Interviewer: The target is a HigA2-like helix-turn-helix domain-containing protein from Halomonas: MSTARHTAYAAELTDPPRSCPDLDVRDLEKRSRLMRIITRLIAVSDLGSKDIARRAGLPMQKISDLLSGKLEHLSVDELRLVYRTIDPSGPPP

The starting antibody Fv, numbered sequentially along its heavy chain (HC) and light chain (LC), is: VH: QVQLVQSGAEVKKPGSSVKVSCKASGGTFIVFIIHWVRQAPGQGLEWMGEINILFGTTDYNQRFKGRVTITADESTSTAYMELSSLRSEDTAVYYCARTDIMSETGYLDIWGQGTLVTVSS VL: DIVMTQTPLSLSVTPGQPASISCRSSQSLVDSDGYTVLHWYLQKPGQSPQLLIYEASKRASGVPDRFSGSGSGTDFTLKISRVEAEDVGVYYCMQSLQTPATFGQGTKLEIK

Backbone model:
């Protein structure tokens, strides 16, 4: 059964999937959406990559990969962690 | 800690327009999705549309046929809803409400106090 | 548009007794990620609506545990285990799976 790609109030993921046999297409779509949100949030904040990495407890390379759009280098859980580091008042996971 | 405070009640004539404001305090405004929901006297709730502040995108209930315009001003943390070509059946309380952009399912967890708009000749 | 149908439209409850409100949608409210996109709100007399239950069964912050939500697919239930005087108002279910978001007609709860 094919999975519907619709999410309620979020922008749809529109990029065609680039399959890797070991990765779930849905997970990559979630990462892509989260990276778009986080990148825009960082751009309007005064926080630098070093500051974000320190607060999130993540290596600097992970933040660099996030800002470069390297979907396979951060998990959904890591992306949610980065988001909550920048905006701790967001909804519970 | 997040609050939405709306502008005061309005009395309008048919054919005119009304613009209701919704000022946010607390939280991070750019990660809000601001919805507008109205309630005619003695009636239920009707969703009018929304704005995603971060991306600047809007979505409207087609029932209003382009009479609704939703905007936001990030510098004042204020969203606006303008309803044009007013009719007597537009008499209602207009609410703003928010969804956090990271919410997966669009629930409205914070509501403004409501703004009564009365349309009468 | 997804049609949301509530039953009953009105109920009168003796304090301390349970109450149950049903909501039925015209199509499944399960999204592609498996979330059930159905929410419950209470509008107390003279007040704005307030979120009670989100995603069918999750209580919003500050909502007493006497409120519970259940169901999936197209059939949903809000239960109040012991009704209190402060629970008076109109209860709405809402779907936010598709635009436009839509509400049920509302269920007015009164104390008898």
């Amino acid at each position: 059964m094919s999975t519907a790609r619709h999410t309620a109030y979020a922008a749809e993921l529109t990029d065609p999937p680039r399959s890797c046999p070991d990765l779930d297409v849905r997970d990559l779509e979630k990462r892509s959406r989260l990276m778009r949100i986080i990148t825009r949030l960082i751009a309007v904040s005064d926080l630098g990559s070093k500051d974000i990495a320190r607060r999130a407890g993540l290596p600097m390379q992970k933040i660099s990969d996030l800002l470069s759009g390297k979907l396979e280098h951060l998990s959904v859980d890591e992306l949610r962690l980065v988001y909550r580091t920048i905006d701790p008042s967001g909804p519970p996971p | 800690q997040v609050q939405l405070v709306q502008s005061g009640a309005e009395v309008k004539k048919p054919g005119s327009s009304v613009k209701v404001s919704c000022k946010a305090s607390g939280g991070t405004f750019i990660v809000f999705i601001i919805h507008w929901v109205r309630q005619a006297p003695g009636q239920g709730l009707e969703w009018m549309g929304e704005i995603n502040i971060l991306f600047g995108t809007t979505d409207y209930n087609q029932r209003f046929k382009g009479r609704v315009t939703i905007t936001a001003d990030e510098s004042t943390s204020t969203a606006y809803m303008e309803l044009s070509s007013l009719r007597s059946e537009d008499t209602a309380v207009y609410y703003c409400a928010r969804t956090d952009i990271m919410s997966e399912t669009g629930y409205l967890d914070i509501w403004g106090q409501g703004t009564l708009v009365t349309v009468s000749s | 548009d997804i049609v949301m149908t509530q039953t009953p439209l009105s109920l009168s409850v003796t304090p301390g007794q349970p109450a149950s409100i049903s909501c039925r949608s015209s199509q499944s409210l399960v999204d592609s990620d498996g979330y059930t996109v159905l929410h419950w709100y209470l509008q107390k007399p003279g007040q704005s609506p307030q979120l009670l239950i989100y995603e069918a069964s999750k209580r919003a912050s500050g909502v007493p545990d006497r409120f519970s939500g259940s169901g999936s697919g197209t059939d949903f239930t809000l239960k109040i285990s012991r009704v209190e005087a402060e629970d008076v108002g109109v209860y709405y279910c809402m779907q936010s799976l598709q635009t436009p978001a839509t509400f049920g007609q509302g269920t007015k709860l009164e104390i008898k």

Designer: Every structure and effect here comes from a computer prediction of the complex, not from measurement.

Interviewer: The first round is HC I101->P/LC S32->T. What happens?

Designer: HC I101 rests against target I37 and makes a backbone hydrogen bond to target R33, while LC S32 hydrogen-bonds to target R26. Computed binding goes down, so the starting design stays. The variant cannot be placed reliably. Proline may distort the loop, but either mutation could be responsible.

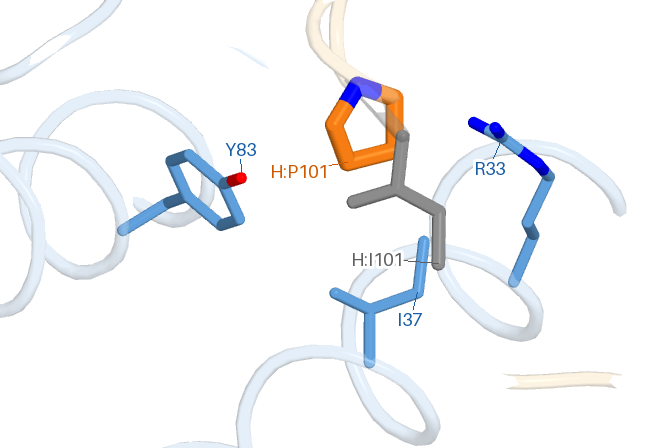
HC I101->P beside target R33, I37 and Y83, with the old side chain gray, the new one orange and target residues blue. Only one of the repeated predictions is pictured each time, with dashes for its possible hydrogen bonds; the description keeps to bonds found in a majority of the models.

Interviewer: What about HC I30->N/LC V37->I?

Designer: HC I30, in CDR-H1, touches target V44, and LC V37 has no stable contact. Computed binding hardly moves, and neither is kept. In a shifted pose, the asparagine only grazes target L41 and V44, but HC V31 and L54 reach target L41, perhaps compensating.

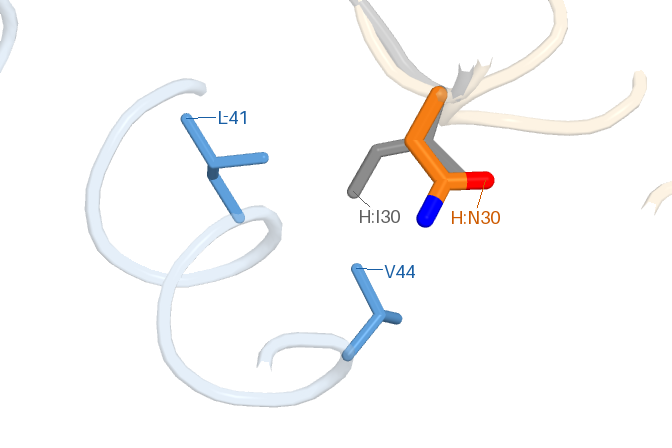
HC I30->N near target L41 and V44.

Interviewer: And HC I30->L/HC E50->M?

Designer: HC I30 again starts on target V44, while HC E50 has no consistent partner. Predicted affinity is about the same, so the starting design remains. Leucine preserves the contact, and methionine meets target A8 and Y9. HC D100 loses its hydrogen bond to target Y83, which may offset the added contacts.

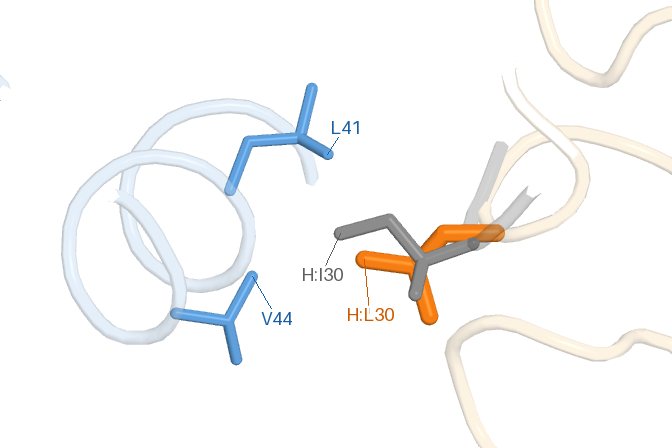
HC I30->L with target L41 and V44.

Interviewer: What does HC H35->F/HC D100->P do?

Designer: HC H35 makes no lasting contact. HC D100, in CDR-H3, hydrogen-bonds to target Y83 and touches target P91, but lies near the like charge of target D87. Computed binding goes up, making this the best design so far. The pose shifts: proline still meets target P91, HC T28 bonds to target D87, and HC V31 and L54 settle on target L41. Relief of charge repulsion is plausible, though the phenylalanine could help indirectly.

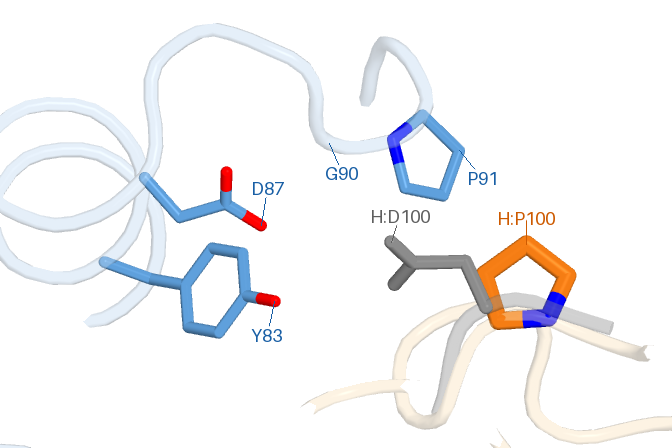
HC D100->P among target Y83, D87, G90 and P91.

Interviewer: On that background, how does LC D33->G fare?

Designer: This CDR-L1 aspartate originally paired with target K30, but now only brushes it and target R26. The mutation is expected to enhance affinity and is carried forward. Glycine adds little contact itself, yet LC S32 gains a hydrogen bond to target E29 and LC Y35 leans on target K30. A more flexible backbone may let these neighbours fit better.

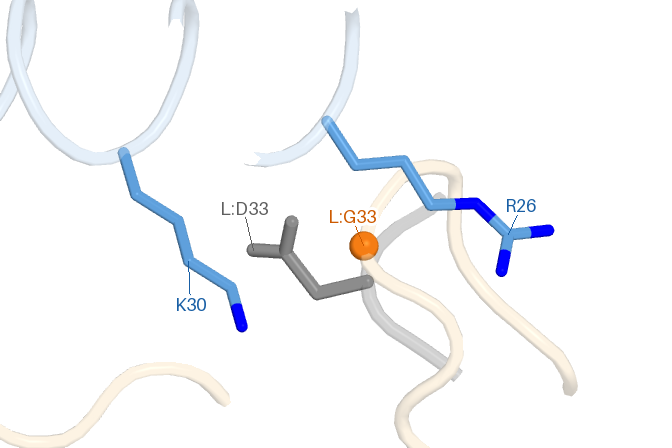
LC D33->G near target R26 and K30.

Interviewer: What follows from HC I30->Y/HC S103->V?

Designer: HC I30 now lies on target L41, and HC S103 makes a backbone hydrogen bond to target R33. Computed binding goes down, and both are dropped. Tyrosine covers target L41 and V44, but valine only skims target R33 and P91. The lost bond may be the cost, although the two mutations are not separated.

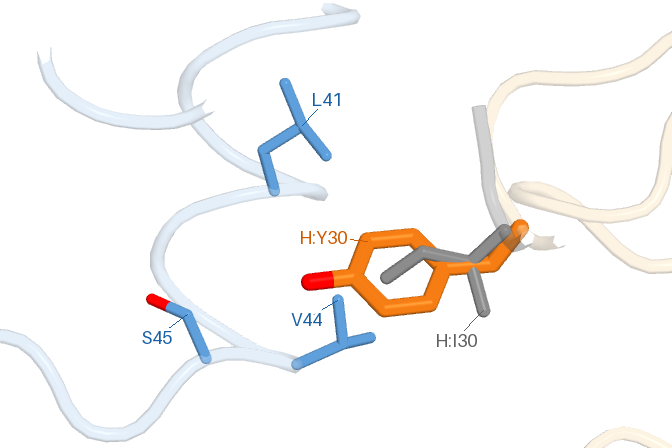
HC I30->Y beside target L41, V44 and S45.

Interviewer: And HC T28->I alone?

Designer: The threonine hydrogen-bonds to target D87. Replacing it is expected to reduce affinity, so it stays. Isoleucine touches target L41 and D87, but the pose shifts and HC L54, F55 and M102 each lose a contact. A nonpolar side chain probably makes a poor partner for that carboxylate.

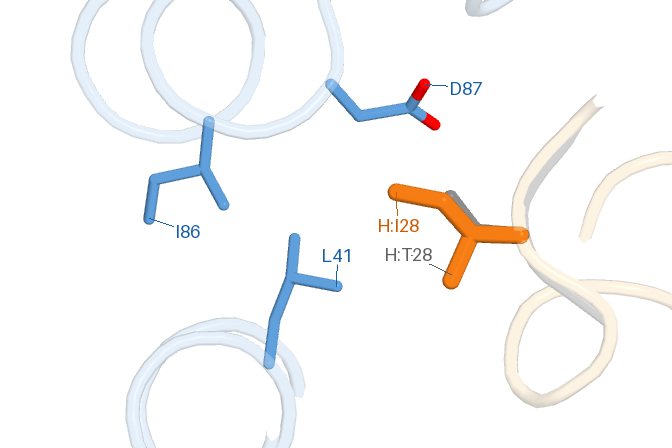
HC T28->I with target L41, I86 and D87.

Interviewer: What about HC M102->R/HC E104->R?

Designer: In CDR-H3, HC M102 nestles among target L34, I37, Y83 and P91, and HC E104 forms a salt bridge with target R80. Computed binding goes down sharply, and the pair is discarded. No dependable pose emerges. Likely problems are a charge in a hydrophobic patch and an arginine facing another arginine.

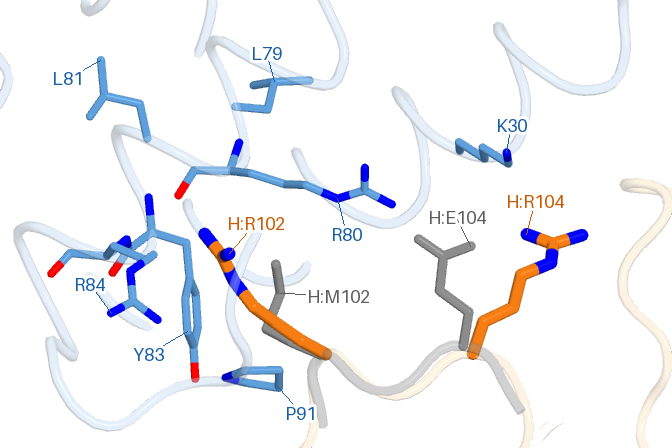
HC M102->R/HC E104->R overlaid on the earlier pose, near target K30, R80, Y83 and P91.

Interviewer: How does HC E104->Y compare with the best design so far?

Designer: It replaces the glutamate paired with target R80, and is expected to reduce affinity greatly, so it is not kept. Tyrosine lies against target A10 and R33 in a shifted pose, while HC I101 loses its bond to target R33. The negative charge appears to anchor this loop in a way an aromatic ring cannot.

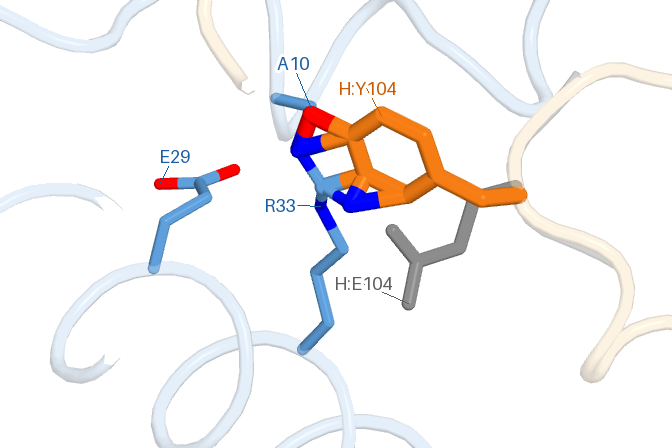
HC E104->Y beside target A10, E29 and R33.

Interviewer: What happens with HC I101->Y/LC G34->L?

Designer: HC I101 contacts target I37 and R33, while LC G34 just grazes target R26. Down goes computed binding, by a wide margin, and neither is retained. Without a trustworthy pose, contacts cannot explain it, though both mutations add bulk where there may be little room.

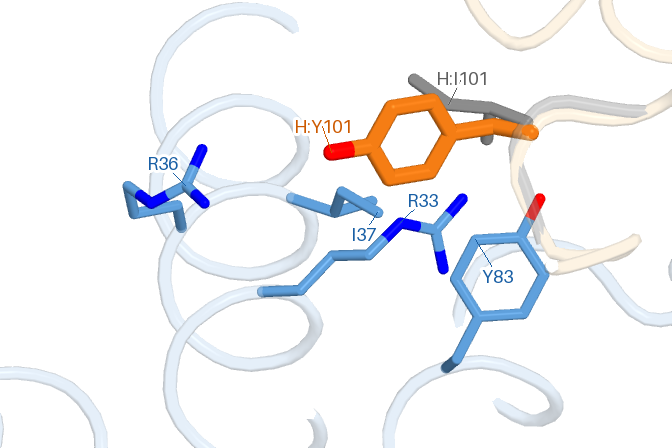
HC I101->Y overlaid on the earlier pose, with target R33, R36, I37 and Y83.

Interviewer: And HC L54->I/LC T36->I?

Designer: HC L54, in CDR-H2, touches target R40 and L41, with a backbone hydrogen bond to that arginine. LC T36 has no regular partner. Computed binding is essentially level, so the best design so far stands. The pose shifts, and HC I54 keeps the bond while trading target L41 for I37. Either aliphatic shape seems acceptable.

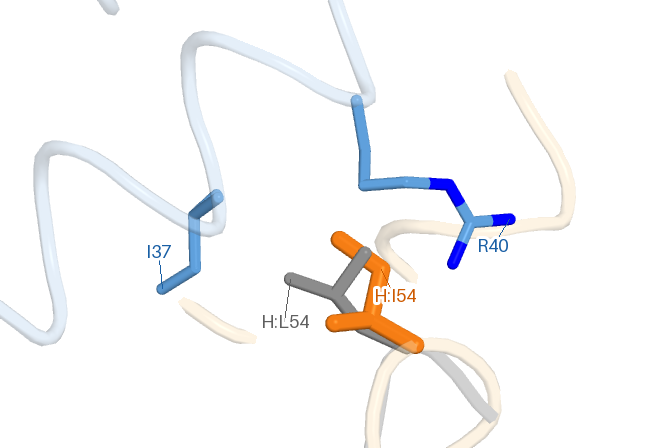
HC L54->I near target I37 and R40.

Interviewer: What if the combination is HC L54->I/HC E104->Y?

Designer: The leucine sits on target R40 and L41, and the glutamate pairs with target R80. This is expected to reduce affinity severely and is set aside. The pose is uncertain, but the lost glutamate is the likely cause, since HC E104->Y alone also brings a large drop.

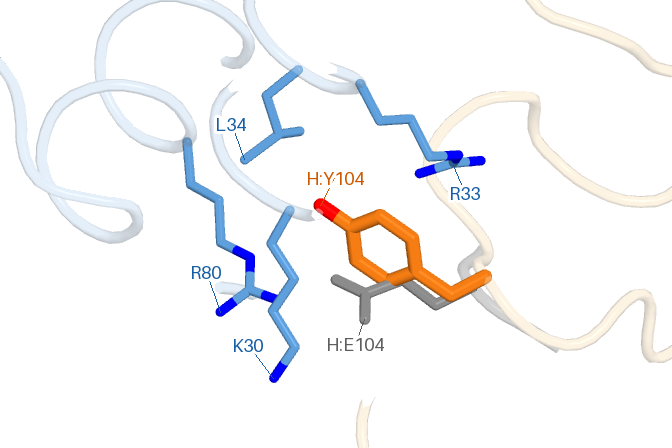
HC E104->Y overlaid on the earlier pose, with target K30, R33, L34 and R80.

Interviewer: What does HC T28->S do?

Designer: Threonine supplies the hydrogen bond to target D87. Predicted affinity barely changes, and threonine is retained. Serine only brushes that aspartate, while LC Y35 gains a bond to target R80. That gain may compensate, or a small polar residue may simply suit this spot better than isoleucine.

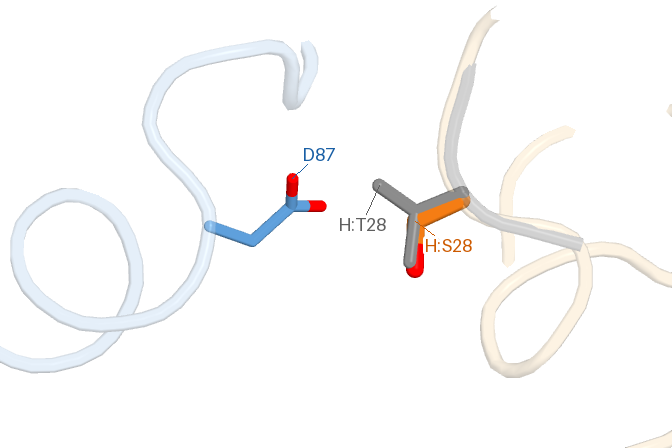
HC T28->S beside target D87.

Interviewer: How about HC M102->D/LC G34->R?

Designer: The methionine spans target L34, I37, Y83 and P91, and the glycine hardly reaches target R26. Computed binding goes down steeply, so both are rejected. Aspartate makes a backbone bond to target R33 but retains only target Y83 from that patch, and the new arginine adds almost no contact. Lost hydrophobic packing is the likelier cause, though losing the glycine may also matter.

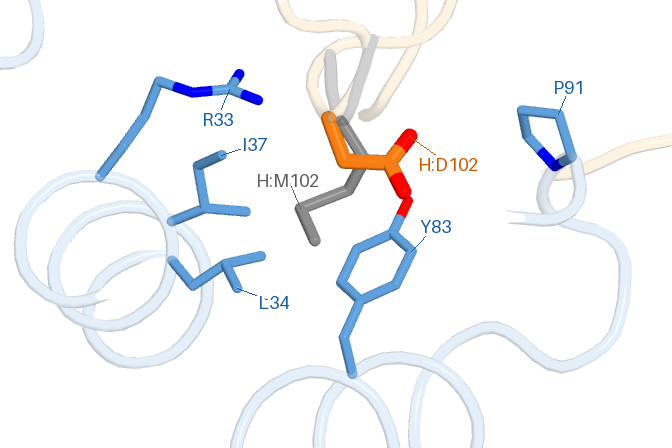
HC M102->D among target R33, L34, I37, Y83 and P91.

Interviewer: And HC V31->M/LC S32->Q?

Designer: HC V31 rests on target L41, and LC S32 hydrogen-bonds to target R26 and E29. The pair is expected to reduce affinity substantially and is not adopted. No reliable pose shows why, but longer side chains might crowd either site.

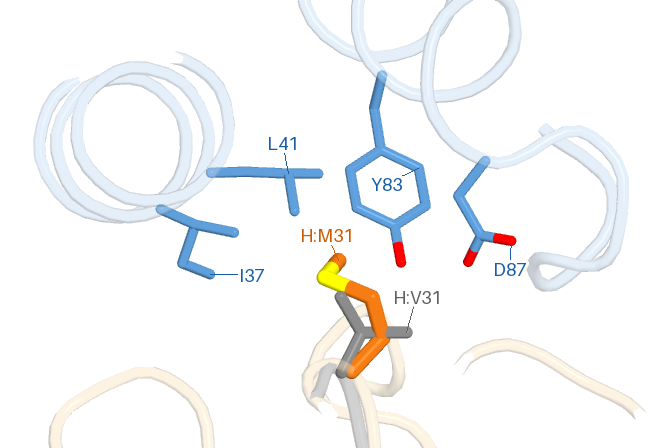
HC V31->M overlaid on the earlier pose, with target I37, L41, Y83 and D87.

Interviewer: What comes of LC G33->P/LC Y35->W?

Designer: The glycine skims target R26 and K30, and the tyrosine both touches and hydrogen-bonds to that lysine. Computed binding holds roughly steady, so neither is taken up. Proline meets target E29, K30 and R33, and tryptophan stays on the lysine without bonding. HC I101 and LC S32 also lose hydrogen bonds, perhaps cancelling the extra packing.

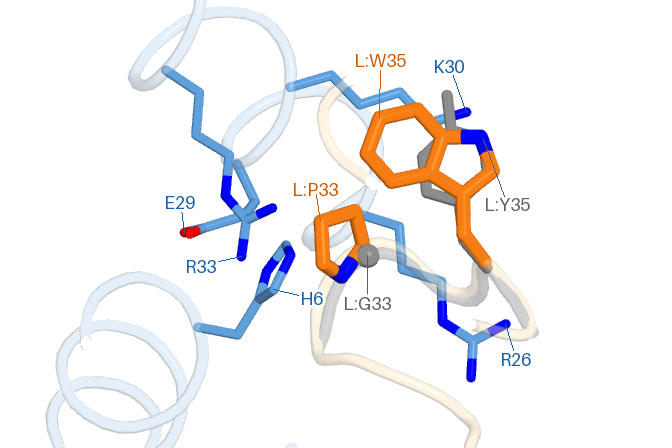
LC G33->P/LC Y35->W near target R26, E29, K30 and R33.

Interviewer: What about HC I30->R/HC M102->I?

Designer: HC I30 lies on target L41, and HC M102 occupies the hydrophobic patch. Computed binding goes up markedly, giving a new best design so far. In a shifted pose, arginine lies along target V44 and hydrogen-bonds to its backbone, while isoleucine holds target L34, Y83 and P91. Target R33 gains a salt bridge from LC D31 and a hydrogen bond from LC S32, but loses its bond with HC I101. The new polar contacts may explain the gain, though neither mutation can take sole credit.

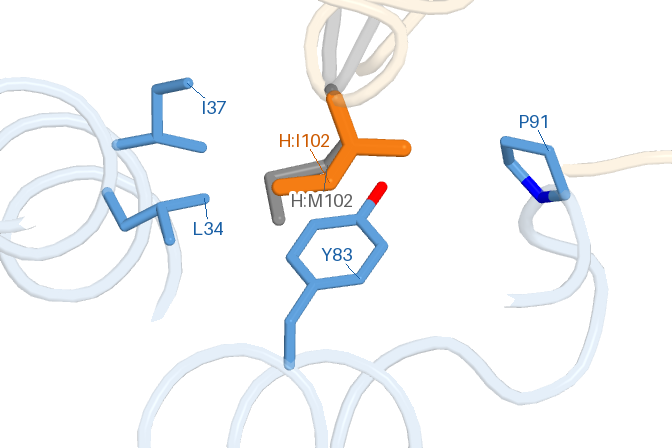
HC M102->I among target L34, I37, Y83 and P91.

Interviewer: From there, what does HC G27->Q/LC D31->P do?

Designer: HC G27 grazes target S89, and LC D31 holds that salt bridge to target R33. The pair is expected to reduce affinity strongly and is left out. Glutamine finds no stable partner, and proline only brushes target H6. Target R33 loses its bridges to both LC D31 and HC E104, and HC T28 loses its bonds to target D87 and S89. Each mutation may disturb a polar anchor.

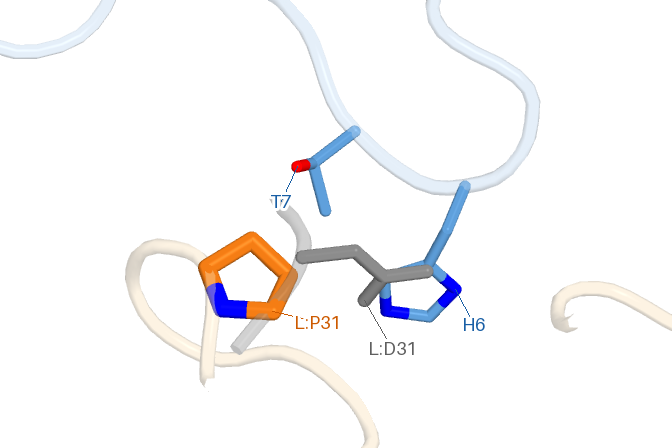
LC D31->P near target H6 and T7.

Interviewer: Which design is best overall?

Designer: The one carrying HC I30->R/HC H35->F/HC D100->P/HC M102->I/LC D33->G. Its interface is confidently predicted, and its computed binding is far above the start: VH: QVQLVQSGAEVKKPGSSVKVSCKASGGTFRVFIIFWVRQAPGQGLEWMGEINILFGTTDYNQRFKGRVTITADESTSTAYMELSSLRSEDTAVYYCARTPIISETGYLDIWGQGTLVTVSS VL: DIVMTQTPLSLSVTPGQPASISCRSSQSLVDSGGYTVLHWYLQKPGQSPQLLIYEASKRASGVPDRFSGSGSGTDFTLKISRVEAEDVGVYYCMQSLQTPATFGQGTKLEIK

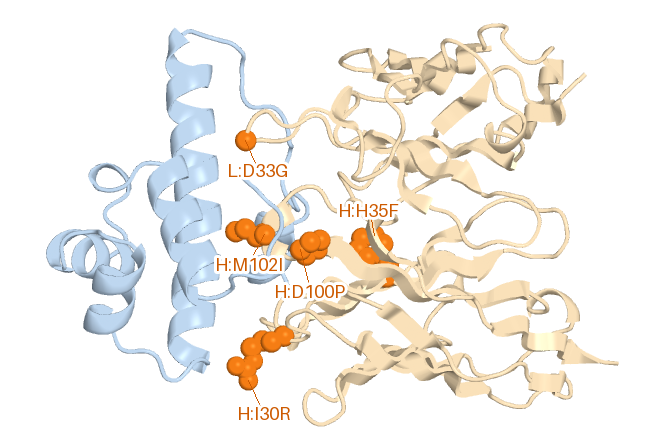
The whole final complex, with the target pale blue, the binder pale orange and side chains that differ from the start as orange spheres.

Interviewer: So what does this target want from a binder?

Designer: The predictions favor a hydrophobic centre with polar anchors around it. HC I102 covers target L34, Y83 and P91, HC I101 meets target I37, and HC V31, L54 and F55 line the target helix from R36 to L41. Acidic HC E104 pairs with target R33 and R80, and LC D31 with target R33. Small hydroxyl side chains suit HC 28, facing target D87 and S89, and LC 32, facing target E29 and R33. Glycine is favored over aspartate at LC 33, while arginine at HC 30 and proline at HC 100 have support only from paired mutations.

The predictions argue against replacing the acid at HC 104 or making HC 28 hydrophobic. With less certainty, because those mutations come in pairs, they also disfavor charge at HC 102, an acid near target D87, proline at HC 101 or LC 31, and extra bulk at HC 31, HC 101, LC 32 or LC 34.